# A minibinder for a cyanobacterial HEPN domain

A phenylalanine ring sits on a helix of the HEPN domain-containing protein from Cyanophyceae, in a site it shares with several tyrosines and a few charged side chains. This protein is the target of a 63-residue minibinder. All structures and effects on binding described here are computed, and only experiments could confirm them.

Target sequence: MNKEQHNLLEKASQSLNAAEYLFKGGYNDFAVARAYYTMFYLASAILATEDLRFSKHSAVISFFGKEIIKTGKVPLKFHQYLKKSHDLRNLGDYGMPDAISCEETQTQITNAWEFLKFTQDYLGLNNTE

Starting binder: NEMYSDPKFKRSFAEIMAKYADRIVNAPGGPYGPAAYKIRQKMHKELDPLFEHYGRLLTAAKQ

The predicted pose of the binder on its target:
């Protein structure tokens, strides 16, 4: 794992911890947005393994499916998590009361933790070389 | 817990929210229409660094 990927994992952890505490504060919309950024940083870290980098969110989502999932090395569910969290972040940005339930917010945070744990193992962070 | 209860976080969060509150409520087309959405986007841009700062603090405290 290179320095860029390490920084992306750190940003993912920071966003996920922010999501949890925003959720405890009752800010479901903001919590879901932080969970999305967690997933975005993780997808970006995995794409960097293939020497691919994008600033546009749509490009990260598209190329994660196109270049990563097709390899069979990363379960399809993480692409589905990334797409869903992006859609929910966009929905929450309208600010409608109760647009995103506590149950849905908890699901997004749980999915983000699962994706983080997978990505740490995938990039070898749990192996001390 | 500590982030949403931290007095400095609460004050900064409330100040940013208050900056946009009247503009959102009084936006053409109402508080959930396209004009209000654009104002909320500006508010979110101001909130993002605040959330990132406290995300860093929370992560450091766990280490």
């Amino acid at each position: 794992m290179n320095k860029e990927q390490h920084n992306l994992l750190e940003k993912a952890s920071q966003s996920l911890n922010a999501a949890e505490y925003l959720f405890k504060g009752g800010y479901n919309d903001f919590a879901v947005a932080r969970a999305y950024y967690t997933m975005f940083y993780l997808a970006s870290a995995i794409l960097a393994t293939e020497d691919l980098r994008f600033s546009k969110h749509s490009a990260v989502i598209s190329f994660f499916g196109k270049e990563i999932i097709k390899t069979g090395k990363v379960p399809l569910k993480f692409h589905q998590y990334l797409k869903k969290s992006h859609d929910l972040r966009n929905l929450g940005d309208y600010g409608m009361p109760d647009a995103i339930s506590c149950e849905e917010t908890q699901t997004q945070i749980t999915n983000a933790w699962e994706f983080l744990k997978f990505t740490q193992d995938y990039l070898g962070l749990n192996n001390t070389e | 817990n500590e982030m949403y209860s931290d007095p400095k976080f609460k004050r900064s969060f409330a100040e940013i929210m208050a900056k946009y509150a009247d503009r959102i409520v009084n936006a053409p087309g109402g508080p959930y229409g396209p004009a209000a959405y654009k104002i909320r986007q500006k508010m979110h841009k101001e909130l993002d660094p605040l959330f990132e700062h406290y995300g860093r603090l929370l992560t450091a405290a766990k280490q």

In the starting model, the binder's Phe13, Leu47 and Phe51 gather around that ring, the target's Phe30. The binder's second helix runs along the site, while its N-terminal loop rests against target Tyr21. Every mutation is in the binder, and each candidate is built from and compared with the best design so far.

## p.Glu2Asp and p.Tyr4Phe

With p.Glu2Asp and p.Tyr4Phe in the N-terminal loop, the candidate is inferior by the score. Glu2 has no stable contact, whereas Asp2 touches target Tyr21. Tyr4 lies against the target's Tyr21 and Gly25, but Phe4, lacking the hydroxyl, meets Leu22, Gly25 and Tyr27. Moving the ring off Tyr21 may be a poor trade. The starting design stays.

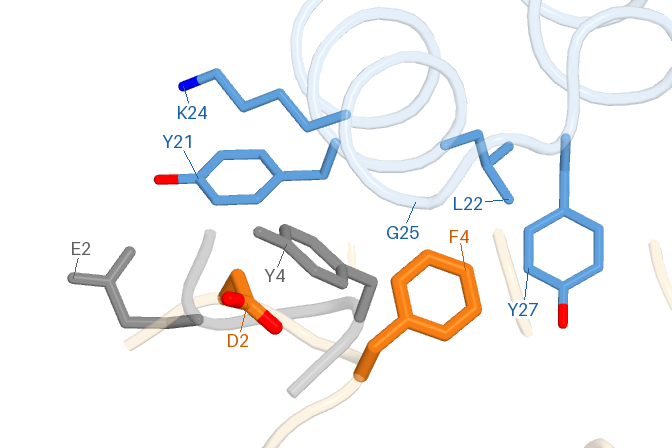
p.Tyr4Phe and p.Glu2Asp near target Tyr21, Leu22, Gly25 and Tyr27, with old side chains gray, new ones orange and target residues blue. Here and below, any dashes link polar atoms that lie close in one sampled model; the text counts only contacts that most of the models share.

## p.Asn1Ser and p.Asp48Lys

The modelled interface deteriorates sharply with p.Asn1Ser and p.Asp48Lys, and the binder can no longer be placed reliably. Asn1 only grazes target Lys24, but Asp48, in the second helix, forms a salt bridge with target Arg34. Lysine would set two positive charges together, the likelier cause of the loss.

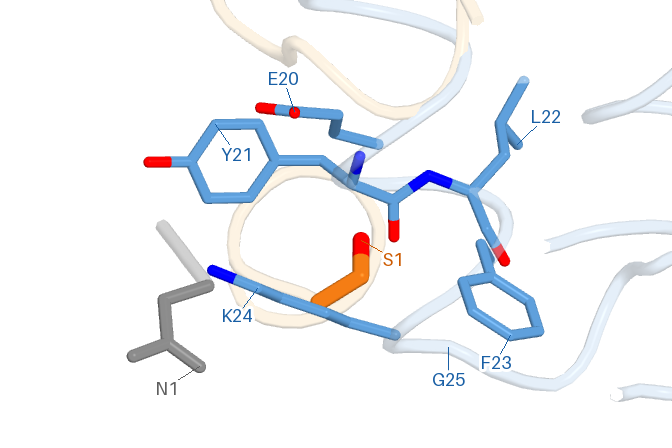
p.Asn1Ser, overlaid on the earlier pose, beside target residues Glu20 to Gly25.

## p.Glu2Pro, p.Leu58His and p.Lys62Ala

Combining p.Glu2Pro, p.Leu58His and p.Lys62Ala is expected to reduce affinity greatly, and leaves the pose uncertain. Late in the second helix, Leu58 covers the target's Asn17 and Tyr21, while Lys62 hydrogen-bonds to Asn17. Histidine is more polar than leucine, and alanine's side chain cannot make that bond. Proline also constrains the loop, so the causes cannot be separated.

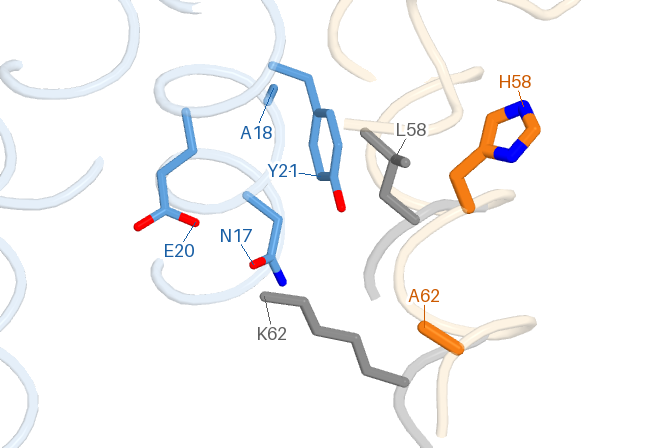
p.Leu58His and p.Lys62Ala, overlaid on the earlier pose, near target Asn17, Glu20 and Tyr21.

## p.Asn1His and p.Phe51Leu

The candidate carrying p.Asn1His and p.Phe51Leu is far inferior by the score, with no dependable placement. Asn1 is marginal, whereas Phe51, in the second helix, spans the target's Leu22, Phe30 and Arg34. Leucine is also hydrophobic, but may lack the broad, flat face needed to cover them.

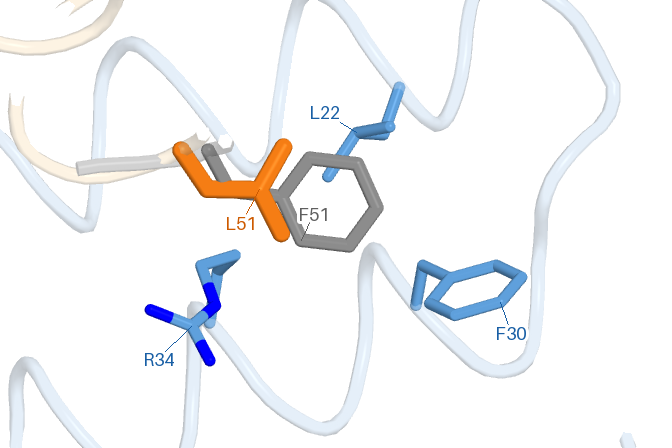
p.Phe51Leu with target Leu22, Phe30 and Arg34.

## p.Arg40Lys and p.Arg56Phe

Together, p.Arg40Lys and p.Arg56Phe are expected to reduce affinity severely, and the binding mode becomes unclear. Both lie in the second helix. Arg40 rests on the target's Tyr94 and Gly95 and hydrogen-bonds to the Tyr94 backbone; lysine keeps the charge but lacks the flat guanidinium group. Phenylalanine at 56 replaces a flexible neighbour of target Gln14 with a rigid ring. Either could matter.

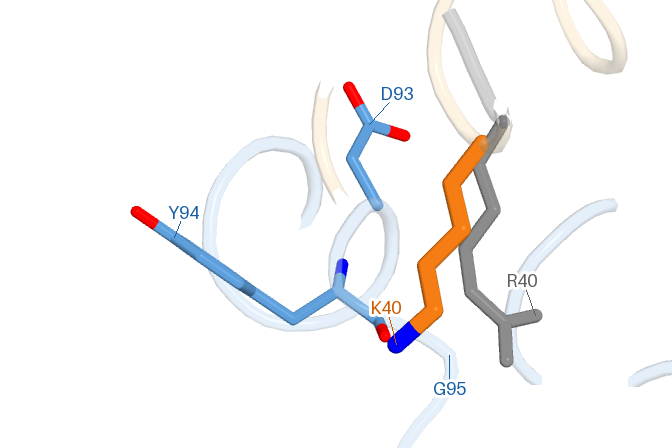
p.Arg40Lys, overlaid on the earlier pose, with target Asp93, Tyr94 and Gly95.

## p.Tyr37Ile and p.Arg40Lys

When p.Tyr37Ile accompanies p.Arg40Lys, the modelled interface deteriorates markedly and yields no trustworthy pose. Binder Tyr37 lies against the target's Asp93 and Tyr94, one helical turn from Arg40. Shorter, branched isoleucine may not reach as far, so both contacts with Tyr94 are put at risk.

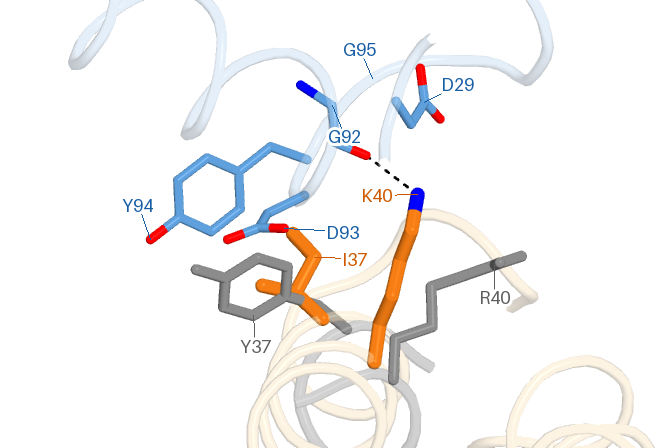
p.Arg40Lys and p.Tyr37Ile with target Asp93, Tyr94 and Gly95.

## p.Tyr32Phe and p.Tyr37Met

The pair p.Tyr32Phe and p.Tyr37Met is much inferior by the score, its position on the target unresolved. Tyr32, in the loop between the binder's helices, meets the target's Gly95, Met96 and Pro97. Phenylalanine removes only its hydroxyl, while methionine removes the whole ring at 37. That ring is a plausible suspect, though neither change is tested alone.

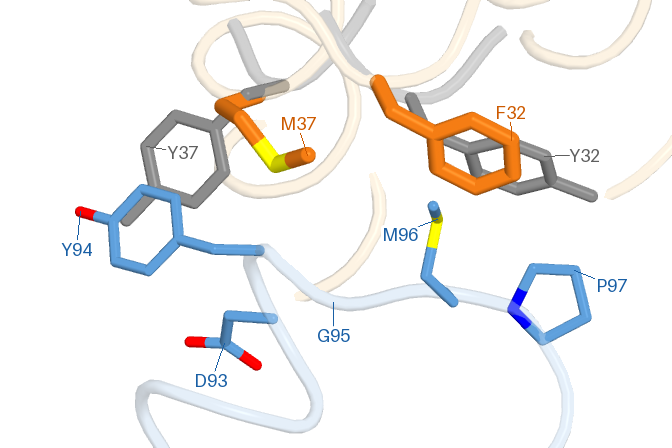
p.Tyr32Phe and p.Tyr37Met beside target residues Asp93 to Pro97.

## p.Glu2Thr and p.Phe51Tyr

A large reduction in affinity is expected from p.Glu2Thr with p.Phe51Tyr, and no convincing pose emerges. Glu2 has no lasting contact to lose. Tyrosine preserves the ring at 51, but its hydroxyl may be hard to accommodate against the target's Leu22 and Phe30. With the leucine result, this suggests a snug fit.

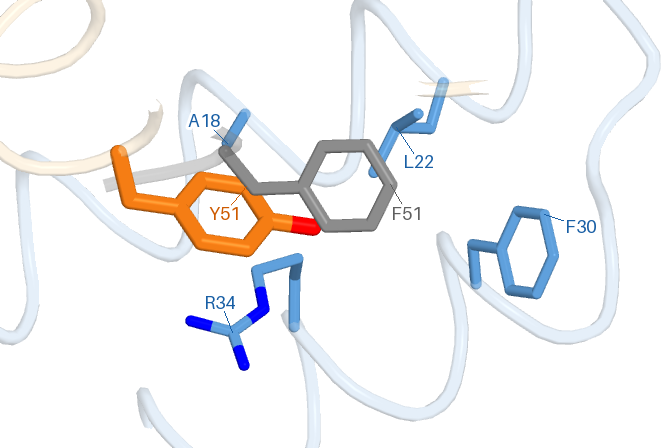
p.Phe51Tyr with target Ala18, Leu22, Phe30 and Arg34.

## p.Leu47Ala and p.Arg56His

With p.Leu47Ala and p.Arg56His, the modelled interface deteriorates badly and the docking is doubtful. Leu47, in the second helix, presses against target Phe30, and alanine would leave part of that ring uncovered. Histidine also has less reach than Arg56 toward target Gln14.

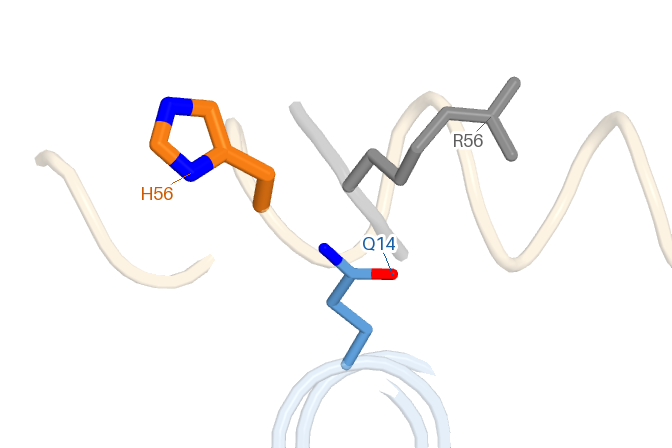
p.Arg56His beside target Gln14.

## p.Tyr4Leu and p.Arg40Phe

Introducing p.Tyr4Leu and p.Arg40Phe makes the candidate far inferior by the score, without a settled pose. Leucine removes the ring beside the target's Tyr21 and Gly25. Phenylalanine cannot donate Arg40's hydrogen bond to the target's Tyr94 backbone, which may be the greater cost.

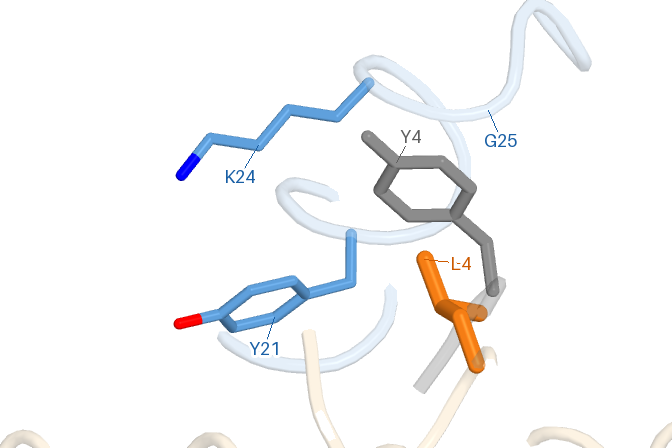
p.Tyr4Leu, overlaid on the earlier pose, near target Tyr21, Lys24 and Gly25.

## p.Glu52Pro and p.Leu58Pro

The mutations p.Glu52Pro and p.Leu58Pro are expected to reduce affinity drastically, and the placement is unreliable. Glu52 only brushes target Arg34, while Leu58 contacts the target's Asn17 and Tyr21. Proline lacks the backbone amide hydrogen that helices depend on, so two of them probably distort the helix bearing most of the interface.

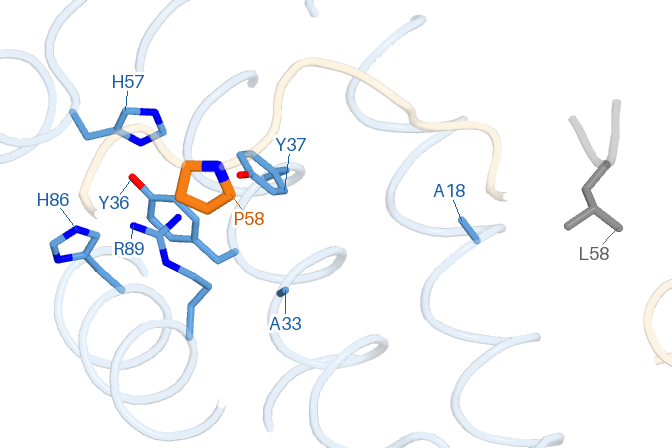
p.Leu58Pro, overlaid on the earlier pose, with target residues including Ala18, Tyr36, Tyr37 and His57.

## p.Asn1Gln and p.Phe51Leu

Pairing p.Asn1Gln with p.Phe51Leu makes the modelled interface deteriorate steeply, again leaving the pose in doubt. Glutamine is a mild change at a terminus that scarcely meets the target. Suspicion therefore grows that leucine cannot replace Phe51 against the target's Leu22, Phe30 and Arg34.

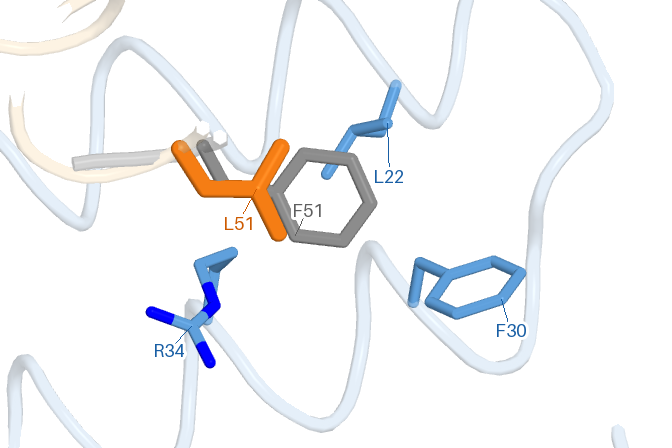
p.Phe51Leu beside target Leu22, Phe30 and Arg34.

## p.Glu2Ile and p.Gly55Phe

By the score, the candidate with p.Glu2Ile and p.Gly55Phe is greatly inferior, and its binding mode is undetermined. Position 2 starts without a stable contact. Gly55 lies where the second helix skims the target's Gln14 and Ala18, and there may simply be no room for a ring.

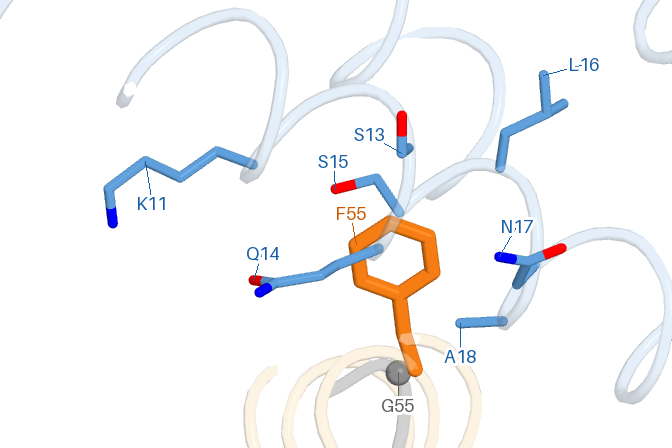
p.Gly55Phe, overlaid on the earlier pose, near target Gln14, Asn17 and Ala18.

## p.Tyr4Ala and p.His44Asn

With p.Tyr4Ala and p.His44Asn, the modelled interface improves. Ala4 keeps contact with target Tyr21 but gives up Gly25. In the second helix, His44 leans on the target's Phe30 and Asp93, whereas Asn44 hydrogen-bonds to Asp93. An amide donor suits a carboxylate and may explain the gain, though the smaller residue at 4 could contribute. Both mutations are carried forward.

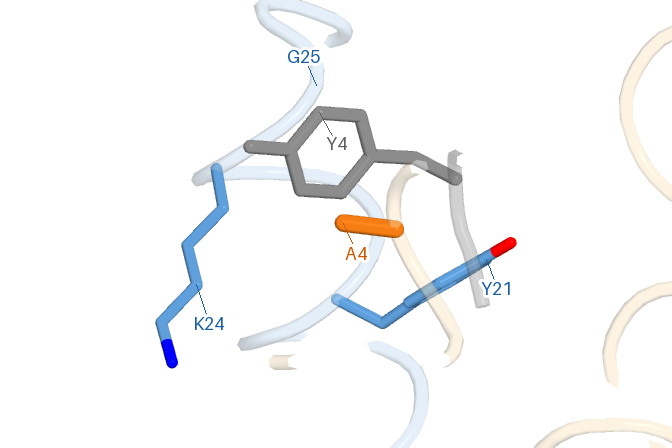
p.Tyr4Ala near target Tyr21, Lys24 and Gly25.

## p.Phe13Lys, p.Phe51Leu and p.Gly55Val

Adding p.Phe13Lys, p.Phe51Leu and p.Gly55Val is expected to reduce affinity heavily, and no reliable pose remains. Phe13, in the first helix, nestles against the target's Tyr27 and Phe30, so lysine brings charge to an aromatic patch. Target Phe30 also loses its Phe51 partner, and valine may crowd the narrow gap at 55. None is kept.

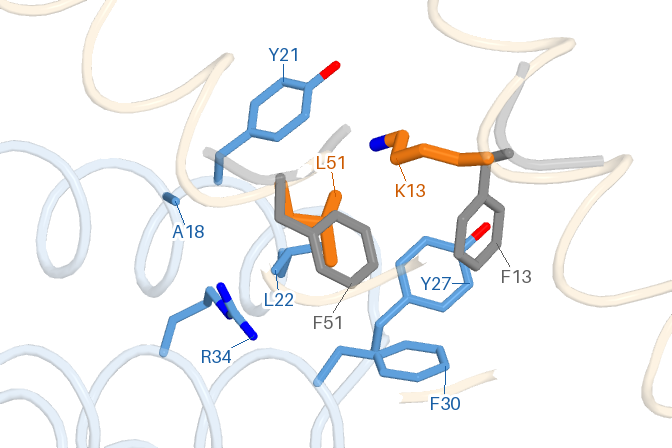
p.Phe51Leu and p.Phe13Lys, overlaid on the earlier pose, with target Leu22, Tyr27, Phe30 and Arg34.

## p.Phe9Trp, p.Tyr54Trp and p.Arg56Gln

The modelled interface deteriorates greatly under p.Phe9Trp, p.Tyr54Trp and p.Arg56Gln, leaving the binder's position ambiguous. Phe9, in the first helix, now contacts target Tyr21, and tryptophan may be too bulky there. Tyr54 has no stable target contact, but a larger ring could disturb the binder's own packing. Glutamine removes the charge beside target Gln14. The individual effects are unknown.

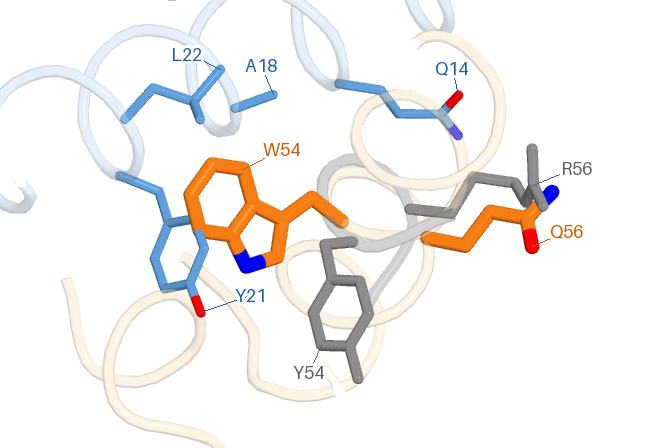
p.Tyr54Trp and p.Arg56Gln, overlaid on the earlier pose, near target Gln14, Ala18, Tyr21 and Leu22.

## p.Met17Gln and p.Val25Lys

The candidate with p.Met17Gln and p.Val25Lys, both in the first helix, is superior by the score. Binder Met17 only grazes target Phe30, and Gln17, Val25 and Lys25 have no persistent target contacts. Polar side chains may suit these positions, but the contacts do not explain the gain. This becomes the best design so far.

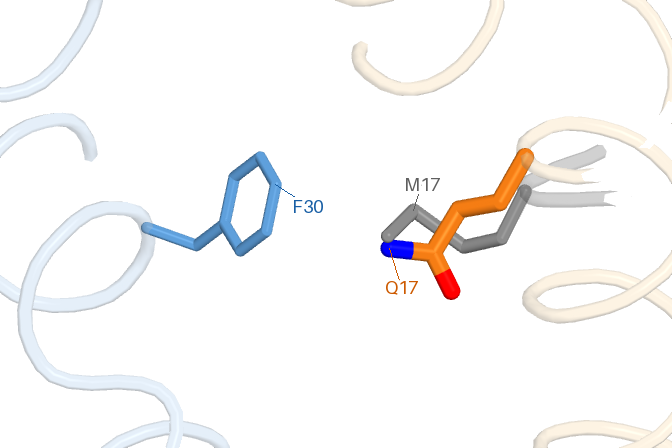
p.Met17Gln near target Phe30.

## p.Ala4Phe and p.Ser12Asp

Making p.Ala4Phe and p.Ser12Asp is expected to reduce affinity. Ala4 by now both touches target Tyr21 and hydrogen-bonds to it through the backbone; Phe4 instead turns to the target's Leu22, Gly25 and Tyr27. Neither residue at 12, in the first helix, holds a target contact.

Elsewhere, binder Met3 loses its backbone bond to target Tyr21, Phe9 leaves that ring, and Leu58 leaves target Asn17. Met3 gains contact with target Ala18, while Asp48 gains packing against target Arg34 and a hydrogen bond to target Tyr37. These gains apparently fail to offset the looser hold on Tyr21, and the pair is dropped.

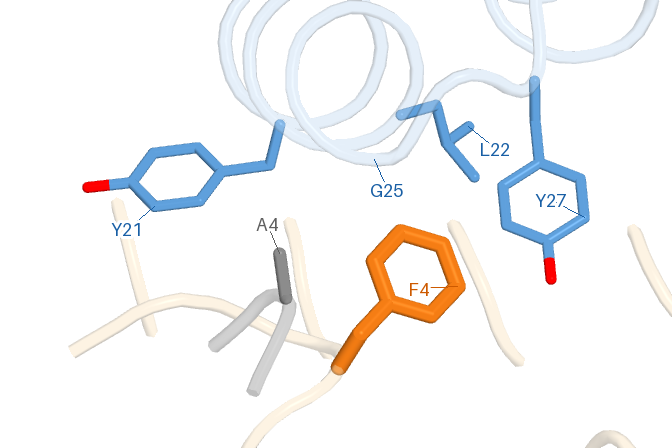
p.Ala4Phe with target Tyr21, Leu22, Gly25 and Tyr27.

## p.Met3Lys, p.Ala4Phe and p.Pro7Ala

With p.Met3Lys, p.Ala4Phe and p.Pro7Ala, the modelled interface improves. Positions 3 and 4 both lose their backbone bonds to target Tyr21, and Lys3 has no stable contact, but this time Phe4 lies against Tyr21. Binder Asp6 gains a hydrogen bond to that tyrosine, and Phe9 reaches target Leu22.

Position 7 holds no target contact before or after, though removing proline near the start of the first helix may let the segment rearrange. The value of Phe4 thus seems to depend on its neighbours and on where its ring settles. All three mutations are retained.

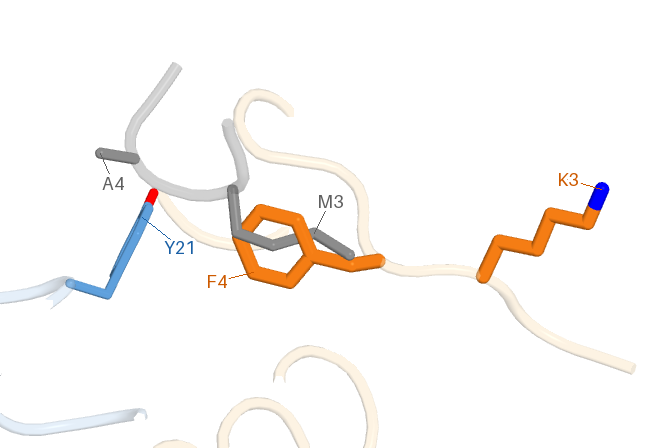
p.Ala4Phe and p.Met3Lys beside target Tyr21, with the old binder overlaid on the new pose.

## What the predictions favor

The best design overall: NEKFSDAKFKRSFAEIQAKYADRIKNAPGGPYGPAAYKIRQKMNKELDPLFEHYGRLLTAAKQ

It carries p.Met3Lys, p.Tyr4Phe, p.Pro7Ala, p.Met17Gln, p.Val25Lys and p.His44Asn. It is far superior to the start by the score, and its interface is predicted with confidence.

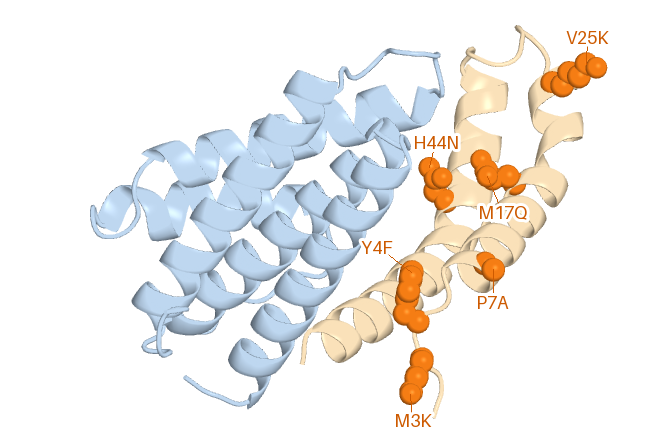
The final complex, with the target pale blue, the binder pale orange and side chains that differ from the start as orange spheres.

Because mutations come in groups, the preferences of single positions are inferences. The predictions favor a hydrophobic cluster of binder Phe13, Leu47 and Phe51 around target Phe30, with Asp48 nearby to pair with target Arg34. Along the target's Asp93 to Pro97 stretch, they favor rings at binder positions 32 and 37, arginine at 40 for the backbone hydrogen bond, and an amide donor at 44.

Target Tyr21 is best served in the models by binder Phe4, Phe9 and Leu58, with a hydrogen bond from Asp6. At the binder's C-terminal end, Arg56 and Thr59 meet target Gln14, Thr59 and Lys62 hydrogen-bond to target Asn17, and Lys62 forms a salt bridge with target Glu20.

The predictions argue against positive charge at binder position 48, bulk at 55, proline in the second helix, and even conservative replacements of Arg40 or Phe51. They leave more freedom in the N-terminal loop and the outlying positions of the first helix, provided target Tyr21 stays well covered.